# Reshaping a nanobody against a DUF1120 protein

The target is a DUF1120 domain-containing protein from Erwiniaceae, or possibly one domain of it.

Target sequence: MELKRMLSAITLLTGMMLSTVVPASTQATLQIRGTIQPASCDIRFDGGGILDWQQISAASLSSSKSTPLTTKNIKLNISCDTPTLFAVRARDIAQKAGEAKIDGKAAETSFSLGATEAGKNIGAYRIHTPADRSMVDGHPMQKITVSADEGKSWAEAKGSVLWKYQGEELVSFTSDMLRVPIPAKNVVFDMNVTPWIVALDALGTSDEVTIAGSATFDIVYL

The site is mostly loops, including target residues 151–156 and 175–183. The binder is a nanobody, numbered sequentially rather than by an antibody scheme.

Starting nanobody: QVQLQESGGGLVQAGGSLRLSCAASGYPFSLLDMGWYRQAPGKEREFVAAINTVGATAYADSVKGRFTISRDNAKNTVYLQMNSLKPEDTAVYYCAASRGEVGGEDYWGQGTQVTVSS

Predicted structure:
Amino acid sequence: MELKRMLSAITLLTGMMLSTVVPASTQATLQIRGTIQPASCDIRFDGGGILDWQQISAASLSSSKSTPLTTKNIKLNISCDTPTLFAVRARDIAQKAGEAKIDGKAAETSFSLGATEAGKNIGAYRIHTPADRSMVDGHPMQKITVSADEGKSWAEAKGSVLWKYQGEELVSFTSDMLRVPIPAKNVVFDMNVTPWIVALDALGTSDEVTIAGSATFDIVYL
Amino acid sequence: QVQLQESGGGLVQAGGSLRLSCAASGYPFSLLDMGWYRQAPGKEREFVAAINTVGATAYADSVKGRFTISRDNAKNTVYLQMNSLKPEDTAVYYCAASRGEVGGEDYWGQGTQVTVSS
Repeated sequence: MELKRMLSAITLLTGMMLSTVVPASTQATLQIRGTIQPASCDIRFDGGGILDWQQISAASLSSSKSTPLTTKNIKLNISCDTPTLFAVRARDIAQKAGEAKIDGKAAETSFSLGATEAGKNIGAYRIHTPADRSMVDGHPMQKITVSADEGKSWAEAKGSVLWKYQGEELVSFTSDMLRVPIPAKNVVFDMNVTPWIVALDALGTSDEVTIAGSATFDIVYL
Repeated sequence: QVQLQESGGGLVQAGGSLRLSCAASGYPFSLLDMGWYRQAPGKEREFVAAINTVGATAYADSVKGRFTISRDNAKNTVYLQMNSLKPEDTAVYYCAASRGEVGGEDYWGQGTQVTVSS
């Protein structure tokens, strides 16, 4: 015990004498750190996502045909932490979603304006996005591309798209050359919204009717 | 900088199959979007198919269901499997690449001839 402690003390002193050569460490540690995280994007409409046609004069509406209202513009903004491959899908959540018609014709692009108290469809609205007024990372969007199969395959929408209400079609953007989605950090979809009120004869009432369209737009990570 | 070399072109009977290959070098292949274009005599170059870095695909309507694009990142190669070939598929087929960014450079191969006989 004592000799081991003296030899340890001499070894410590010799080690301290060798360690007085020790102004430099004989070992250095490198740590590799980081976190793998899912992509994170925020999706948001300008103006709180509200378009309001206020009071619509019955005198401005047709008795026998659908009447278009003034087109209003809104922007859908997507902002991601890093360049991200994504698409957006729209889904109609209004009353009578899937039953809206323009001049008696159904379309996958006809979002519902809701129903009267008697359950009659009030009309439809269409949402149109032109690529050349939309933005990708501060540049005009070159092409819009769409998928009907959850992002497996893509087809070019020529310069613009009419959004579909069922939530089955994915909408993304692409370059001039290839028709597949490209990654982006900041995207703006320009949206022109045009309501169409059914013929007054089809409404079945002269009472005040409230337009109450509603849709969700969801990010789909690719 | 990116260099593309096509292979696998040739003469084939209508209804036959052919597989084109394109080897890429000079840039990390896993970061390239890849595609195929074709040009028939007297016509403009037209889009055929593309595949991005995560395997999403796009096809021209004229080839959908008959052609399949795929990629092998381990071999830095993109493929075009062409089935049920028709005389109107006769063209020079060009491999194309892009860095998958807005305003990014486009790269082209020299082309490979595909001839479909009646």

Every structure and outcome here is a prediction, with no measured affinity behind it. Each mutant carries replacements in the nanobody and is compared with the parent sequence, the best design up to that point.

## p.Gly35Leu and p.Asn52Tyr

Problem: What do larger side chains in CDR1 and CDR2 do?

Solution: Predicted affinity falls sharply, and no reliable pose emerges. Binder Gly35 sits beside target Leu178, while binder Asn52 rests on target Val180 and hydrogen-bonds to the Pro181 backbone. Extra bulk may disrupt either spot.

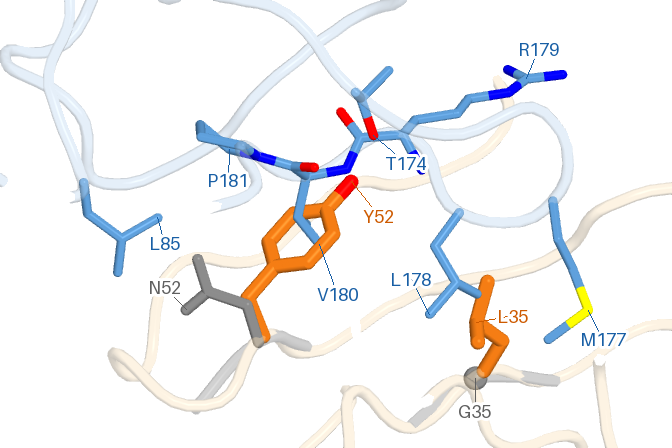
p.Gly35Leu and p.Asn52Tyr on the parent's pose near target Leu178 and Pro181, with old side chains gray, new ones orange and target residues blue. The close-ups each come from a single predicted structure, whose polar contacts are dashed; a bond that most other predictions lack is treated as absent in the text.

## p.Ile51Asp and p.Tyr59Leu

Problem: How do replacements at CDR2's margins fare?

Solution: The mutant ranks worse. Binder position 51 still grazes target Val180, and 59 loses only a faint touch on target Arg179. The contacts explain little, though a charge at 51 could unsettle the nanobody's core.

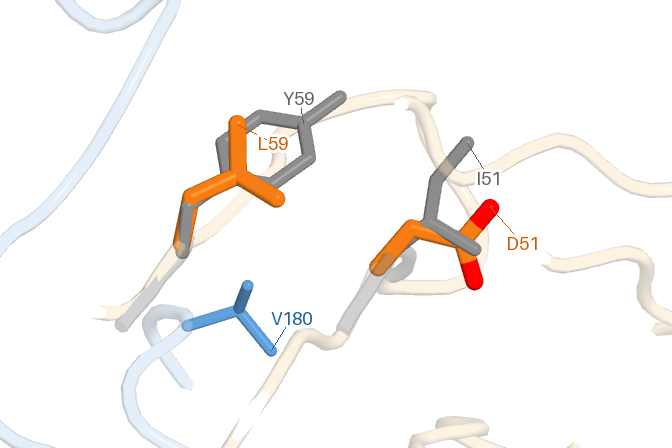
p.Ile51Asp and p.Tyr59Leu with target Val180.

## p.Gly35Asn and p.Asn52Ile

Problem: What if 35 becomes polar and 52 hydrophobic?

Solution: The predicted effect is strongly negative, with no dependable pose. Isoleucine's side chain cannot hydrogen-bond to target Pro181, although the asparagine introduced near target Leu178 may also contribute.

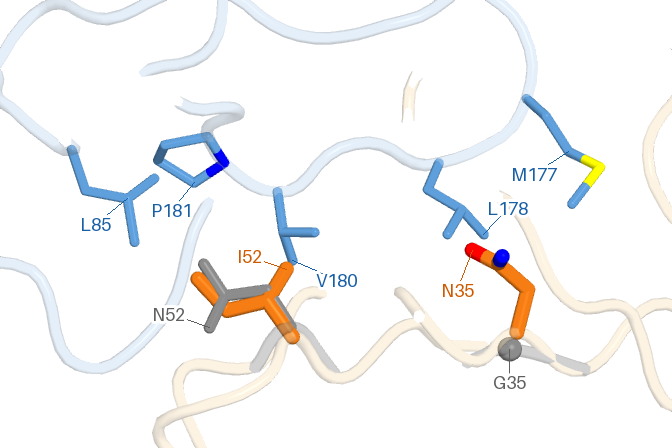
p.Gly35Asn and p.Asn52Ile on the parent's pose near target Leu178 and Pro181.

## p.Asn52Asp, p.Tyr59Leu and p.Ser98Glu

Problem: How does a mutant with added acids rank?

Solution: It ranks far worse, and its placement is uncertain. Aspartate keeps asparagine's shape but lacks its hydrogen-bond donor, a plausible loss opposite target Pro181's carbonyl. The accompanying replacements prevent firm attribution.

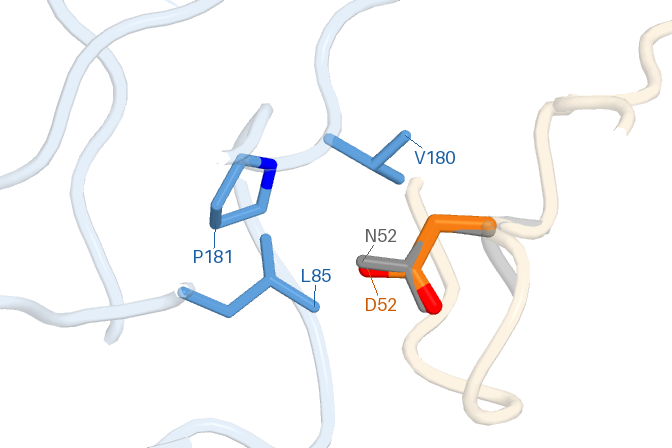
p.Asn52Asp on the parent's pose near target Val180 and Pro181.

## p.Ser98Glu and p.Glu101Gly

Problem: What happens when CDR3's glutamate moves?

Solution: Predicted affinity rises, and this mutant becomes the parent sequence. Binder Ser98 only brushes the target, whereas Glu98 hydrogen-bonds to target Ser175 and lies against Leu178. Position 101 stays peripheral. The added reach may help, but contacts also shift elsewhere: binder Asp33 loses its packing on target Leu178, and binder Asp61 approaches the like-charged target Glu156.

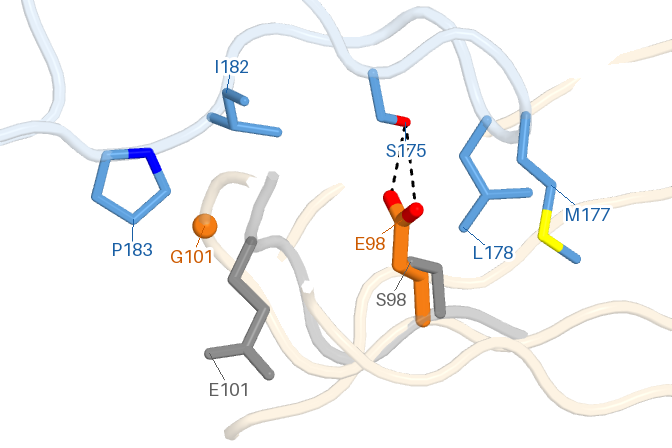
p.Ser98Glu and p.Glu101Gly near target Ser175, Leu178 and Ile182.

## p.Glu98Asn and p.Asp106Ser

Problem: What follows from exchanging CDR3's acids for neutral residues?

Solution: The pair is predicted to be very harmful. Binder Asn98 still meets target Leu178 but loses the Ser175 bond, perhaps because it is shorter. Binder Ser106 contacts target Met177, as aspartate does.

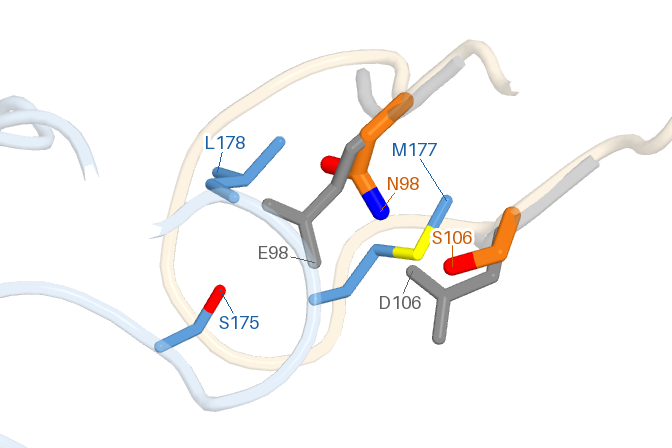
p.Glu98Asn and p.Asp106Ser beside target Ser175, Met177 and Leu178.

## p.Ile51Leu and p.Asp106Phe

Problem: How do an isomer at 51 and a ring at 106 fare?

Solution: They rank worse. Binder Phe106 reaches target Leu178 as well as Met177, while position 51 still skims target Val180. The added packing does not explain the decline.

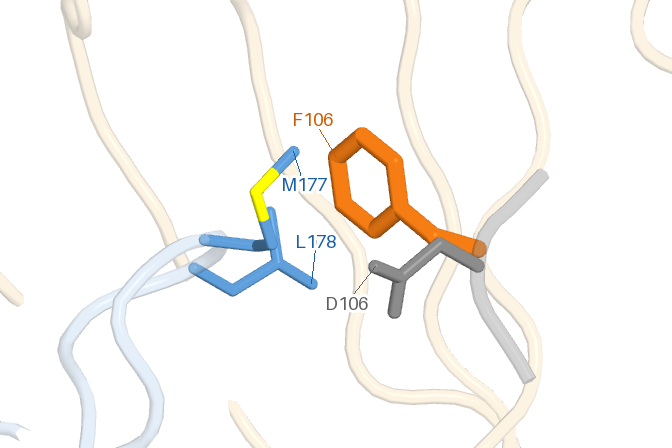
p.Asp106Phe beside target Met177 and Leu178.

## p.Ala56Gly and p.Val102Ile

Problem: What about trimming CDR2 while extending a CDR3 side chain?

Solution: The predicted effect is positive, and both replacements carry forward. Binder Ile102 keeps valine's contacts with target Val136 and His139 and adds Gln142, Ser175 and Ile182, suggesting a fuller fit. Gly56 keeps alanine's light contacts, and its share is unknown.

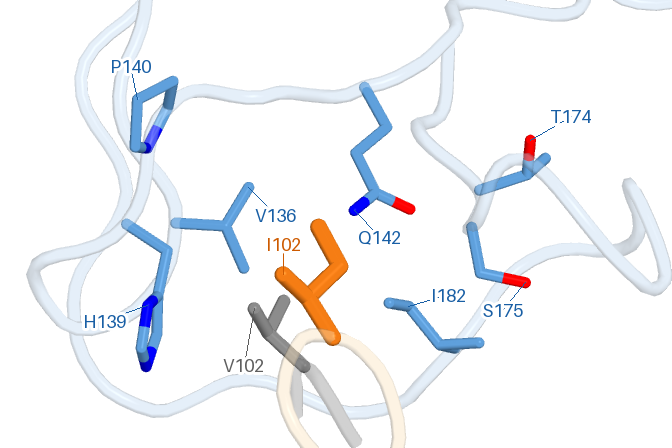
p.Val102Ile among target Val136, His139, Gln142 and Ile182.

## p.Gly103Asn and p.Asp106Ser

Problem: How do these small polar residues affect CDR3?

Solution: The mutant ranks better and becomes the parent sequence. Binder Gly103 has no steady partner, but Asn103 hydrogen-bonds to target His139. Binder Ser106 stays against target Met177. Its presence here suggests that p.Glu98Asn drives the earlier drop.

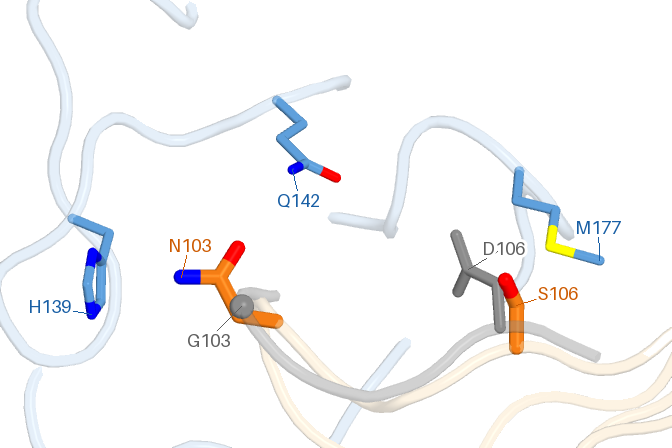
p.Gly103Asn and p.Asp106Ser near target His139 and Met177.

## p.Thr53Pro and p.Ala97Tyr

Problem: What do rings do at these lightly contacting positions?

Solution: Predicted affinity falls steeply, leaving no credible pose. Binder Thr53 grazes target Leu85, and binder Ala97 grazes target Met177 and Leu178. Proline might distort CDR2, or tyrosine might crowd the base of CDR3.

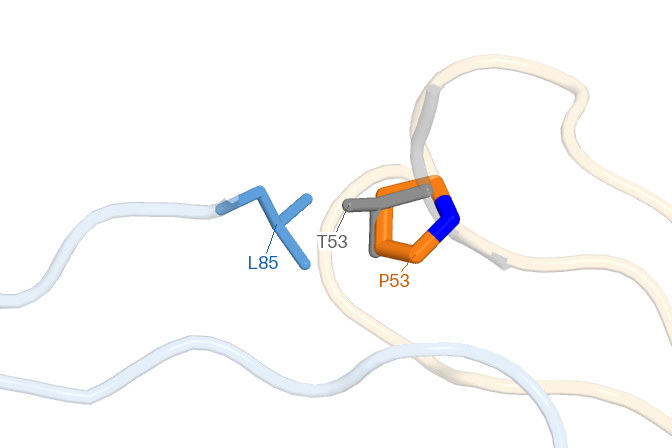
p.Thr53Pro on the parent's pose near target Leu85.

## p.Gly35Asp, p.Asn52Asp and p.Ala97Ser

Problem: What comes of more polarity facing target residues 177–181?

Solution: This mutant ranks far worse and has no trustworthy pose. Binder Asp35 would put charge beside hydrophobic target Leu178, and Asp52 again lacks the donor for target Pro181. Ser97's role cannot be separated.

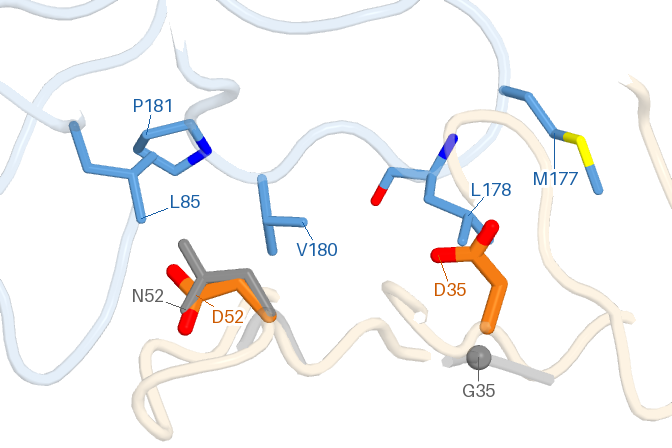
p.Gly35Asp and p.Asn52Asp on the parent's pose near target Leu178 and Pro181.

## p.Ala58Phe and p.Asn103Trp

Problem: How do aromatics in CDR2 and CDR3 perform?

Solution: They are predicted to be very harmful. Binder Phe58 spreads beyond target Trp154 to residues 155–157 and Arg179, but binder Trp103 touches target His139 without asparagine's hydrogen bond. Binder Tyr37 also loses its packing on target Met177, so the bulk may disturb the fit.

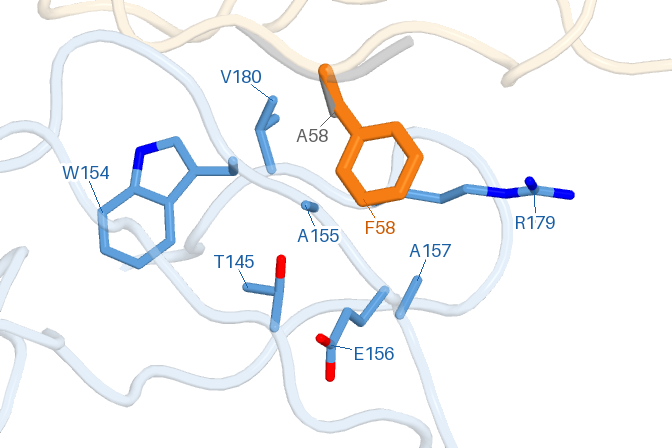
p.Ala58Phe among target Trp154, Glu156 and Arg179.

## p.Ala50His and p.Glu98Gln

Problem: What do a ring at 50 and an amide at 98 change?

Solution: The predicted effect is strongly negative, and the pose becomes unreliable. Binder Ala50 nestles against target Leu178 and Val180, where histidine may not fit. Gln98 keeps glutamate's length but could partner target Ser175 less well.

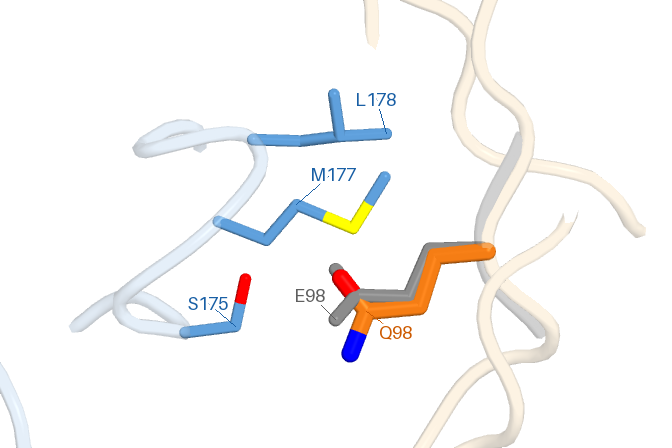
p.Glu98Gln on the parent's pose near target Ser175 and Leu178.

## p.Asn52His, p.Thr53Asp and p.Tyr107Lys

Problem: How do histidine and added charges fare?

Solution: Predicted affinity drops greatly, without a convincing pose. Histidine can donate a hydrogen bond, but perhaps not with the geometry target Pro181 requires. The new charges, near target Leu85 and Met177, could also be responsible.

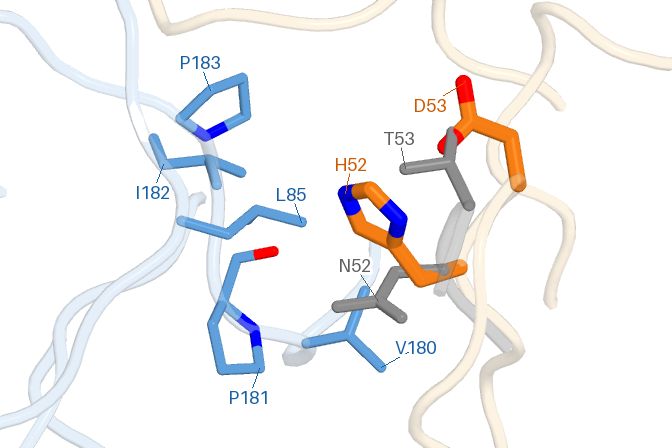
p.Asn52His and p.Thr53Asp near target Leu85, Val180 and Pro181.

## p.Gly35Leu and p.Glu98Trp

Problem: What does more hydrophobic surface do around target Leu178?

Solution: The mutant ranks worse. Both new side chains press against target Met177 and Leu178, but binder position 98 loses its bond to target Ser175. A pose survives with Leu35, hinting that p.Asn52Tyr matters in the opening mutant, though the parents differ.

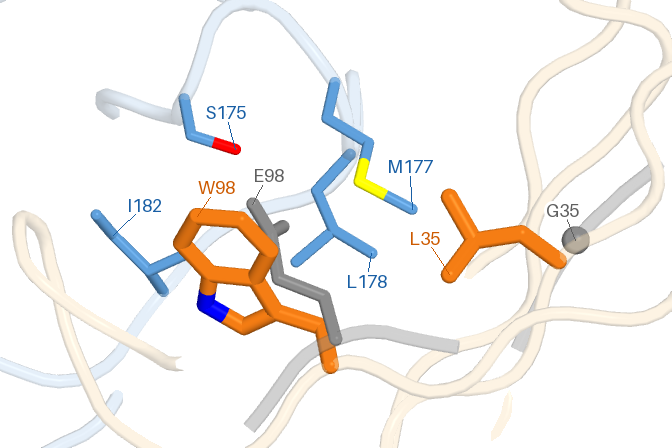
p.Gly35Leu and p.Glu98Trp beside target Ser175, Met177 and Leu178.

## p.Asp33Thr, p.Thr53Val and p.Ala58Ser

Problem: What do these modest changes in CDR1 and CDR2 do?

Solution: Together they are predicted to be helpful, giving a new parent sequence. Binder Thr33 settles against target Leu178, which Asp33 only skims. Binder Ser58 trades packing on target Trp154 for a hydrogen bond to the Arg179 backbone. Binder Val53 still grazes target Leu85, while neighbouring Val54 gains target Leu222. Any of these could contribute.

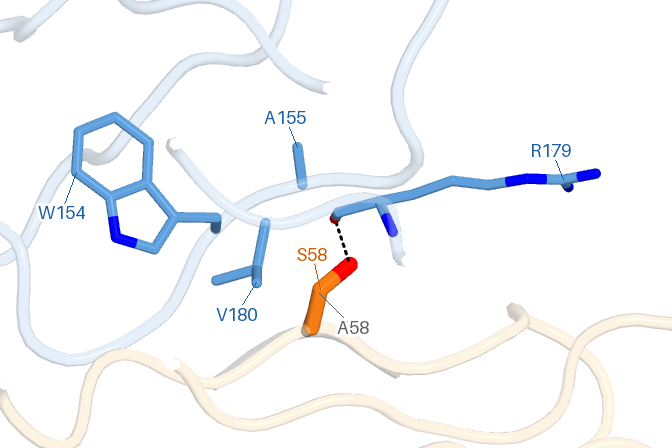
p.Ala58Ser near target Trp154 and Arg179.

## p.Gly56Pro and p.Ser106Gly

Problem: What if CDR2 stiffens and CDR3 loses a side chain?

Solution: The mutant ranks far worse. Binder Gly106 scarcely reaches target Met177. Pro56 keeps glycine's light contacts, but binder Val54 loses target Leu85 and Leu222, suggesting a shifted loop.

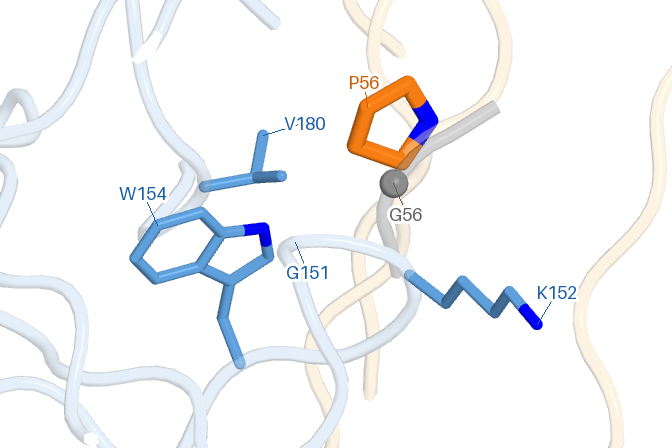
p.Gly56Pro near target Gly151, Lys152 and Trp154.

## The resulting design

The best design is the mutant that adds p.Asp33Thr, p.Thr53Val and p.Ala58Ser. It also retains p.Ala56Gly, p.Ser98Glu, p.Glu101Gly, p.Val102Ile, p.Gly103Asn and p.Asp106Ser. It ranks far better than the start, with a confidently predicted interface.

Final nanobody: QVQLQESGGGLVQAGGSLRLSCAASGYPFSLLTMGWYRQAPGKEREFVAAINVVGGTSYADSVKGRFTISRDNAKNTVYLQMNSLKPEDTAVYYCAAERGGINGESYWGQGTQVTVSS

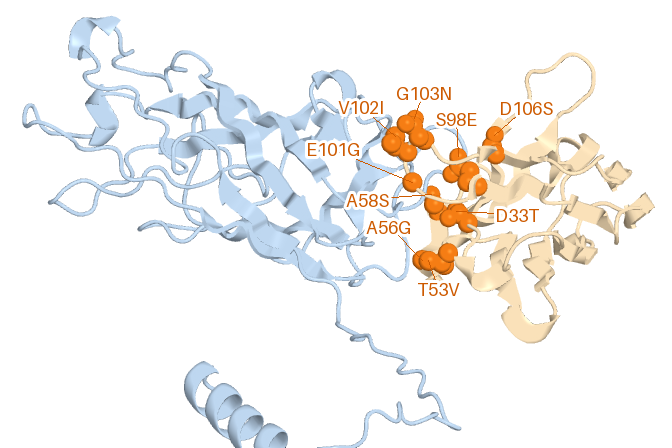
The final complex, with the target pale blue, the binder pale orange and side chains that differ from the start as orange spheres.

## What this target wants

The predictions favor a close fit around target residues 177–181. Binder Tyr37, Ser106 and Trp108 meet Met177, while Thr33, Phe47 and the small Ala50 cover Leu178. Nearby, binder Val54 contacts target Leu85 and Leu222, and binder Thr57 pairs with the target backbone at Lys152 and Trp154.

They also favor well-placed polar side chains: binder Asn52 for the target's Pro181 backbone, Ser58 for its Arg179 backbone, Glu98 for its Ser175 and Asn103 for its His139. A branched hydrophobic residue, binder Ile102, suits the patch around target Val136 and Ile182.

They argue against replacing binder Asn52 or Glu98, enlarging Gly35, putting proline in CDR2, or adding bulky rings at 50, 58, 97, 103 or 106. Every mutant changes several residues, so these preferences remain inferences, but more contact alone does not ensure higher predicted affinity.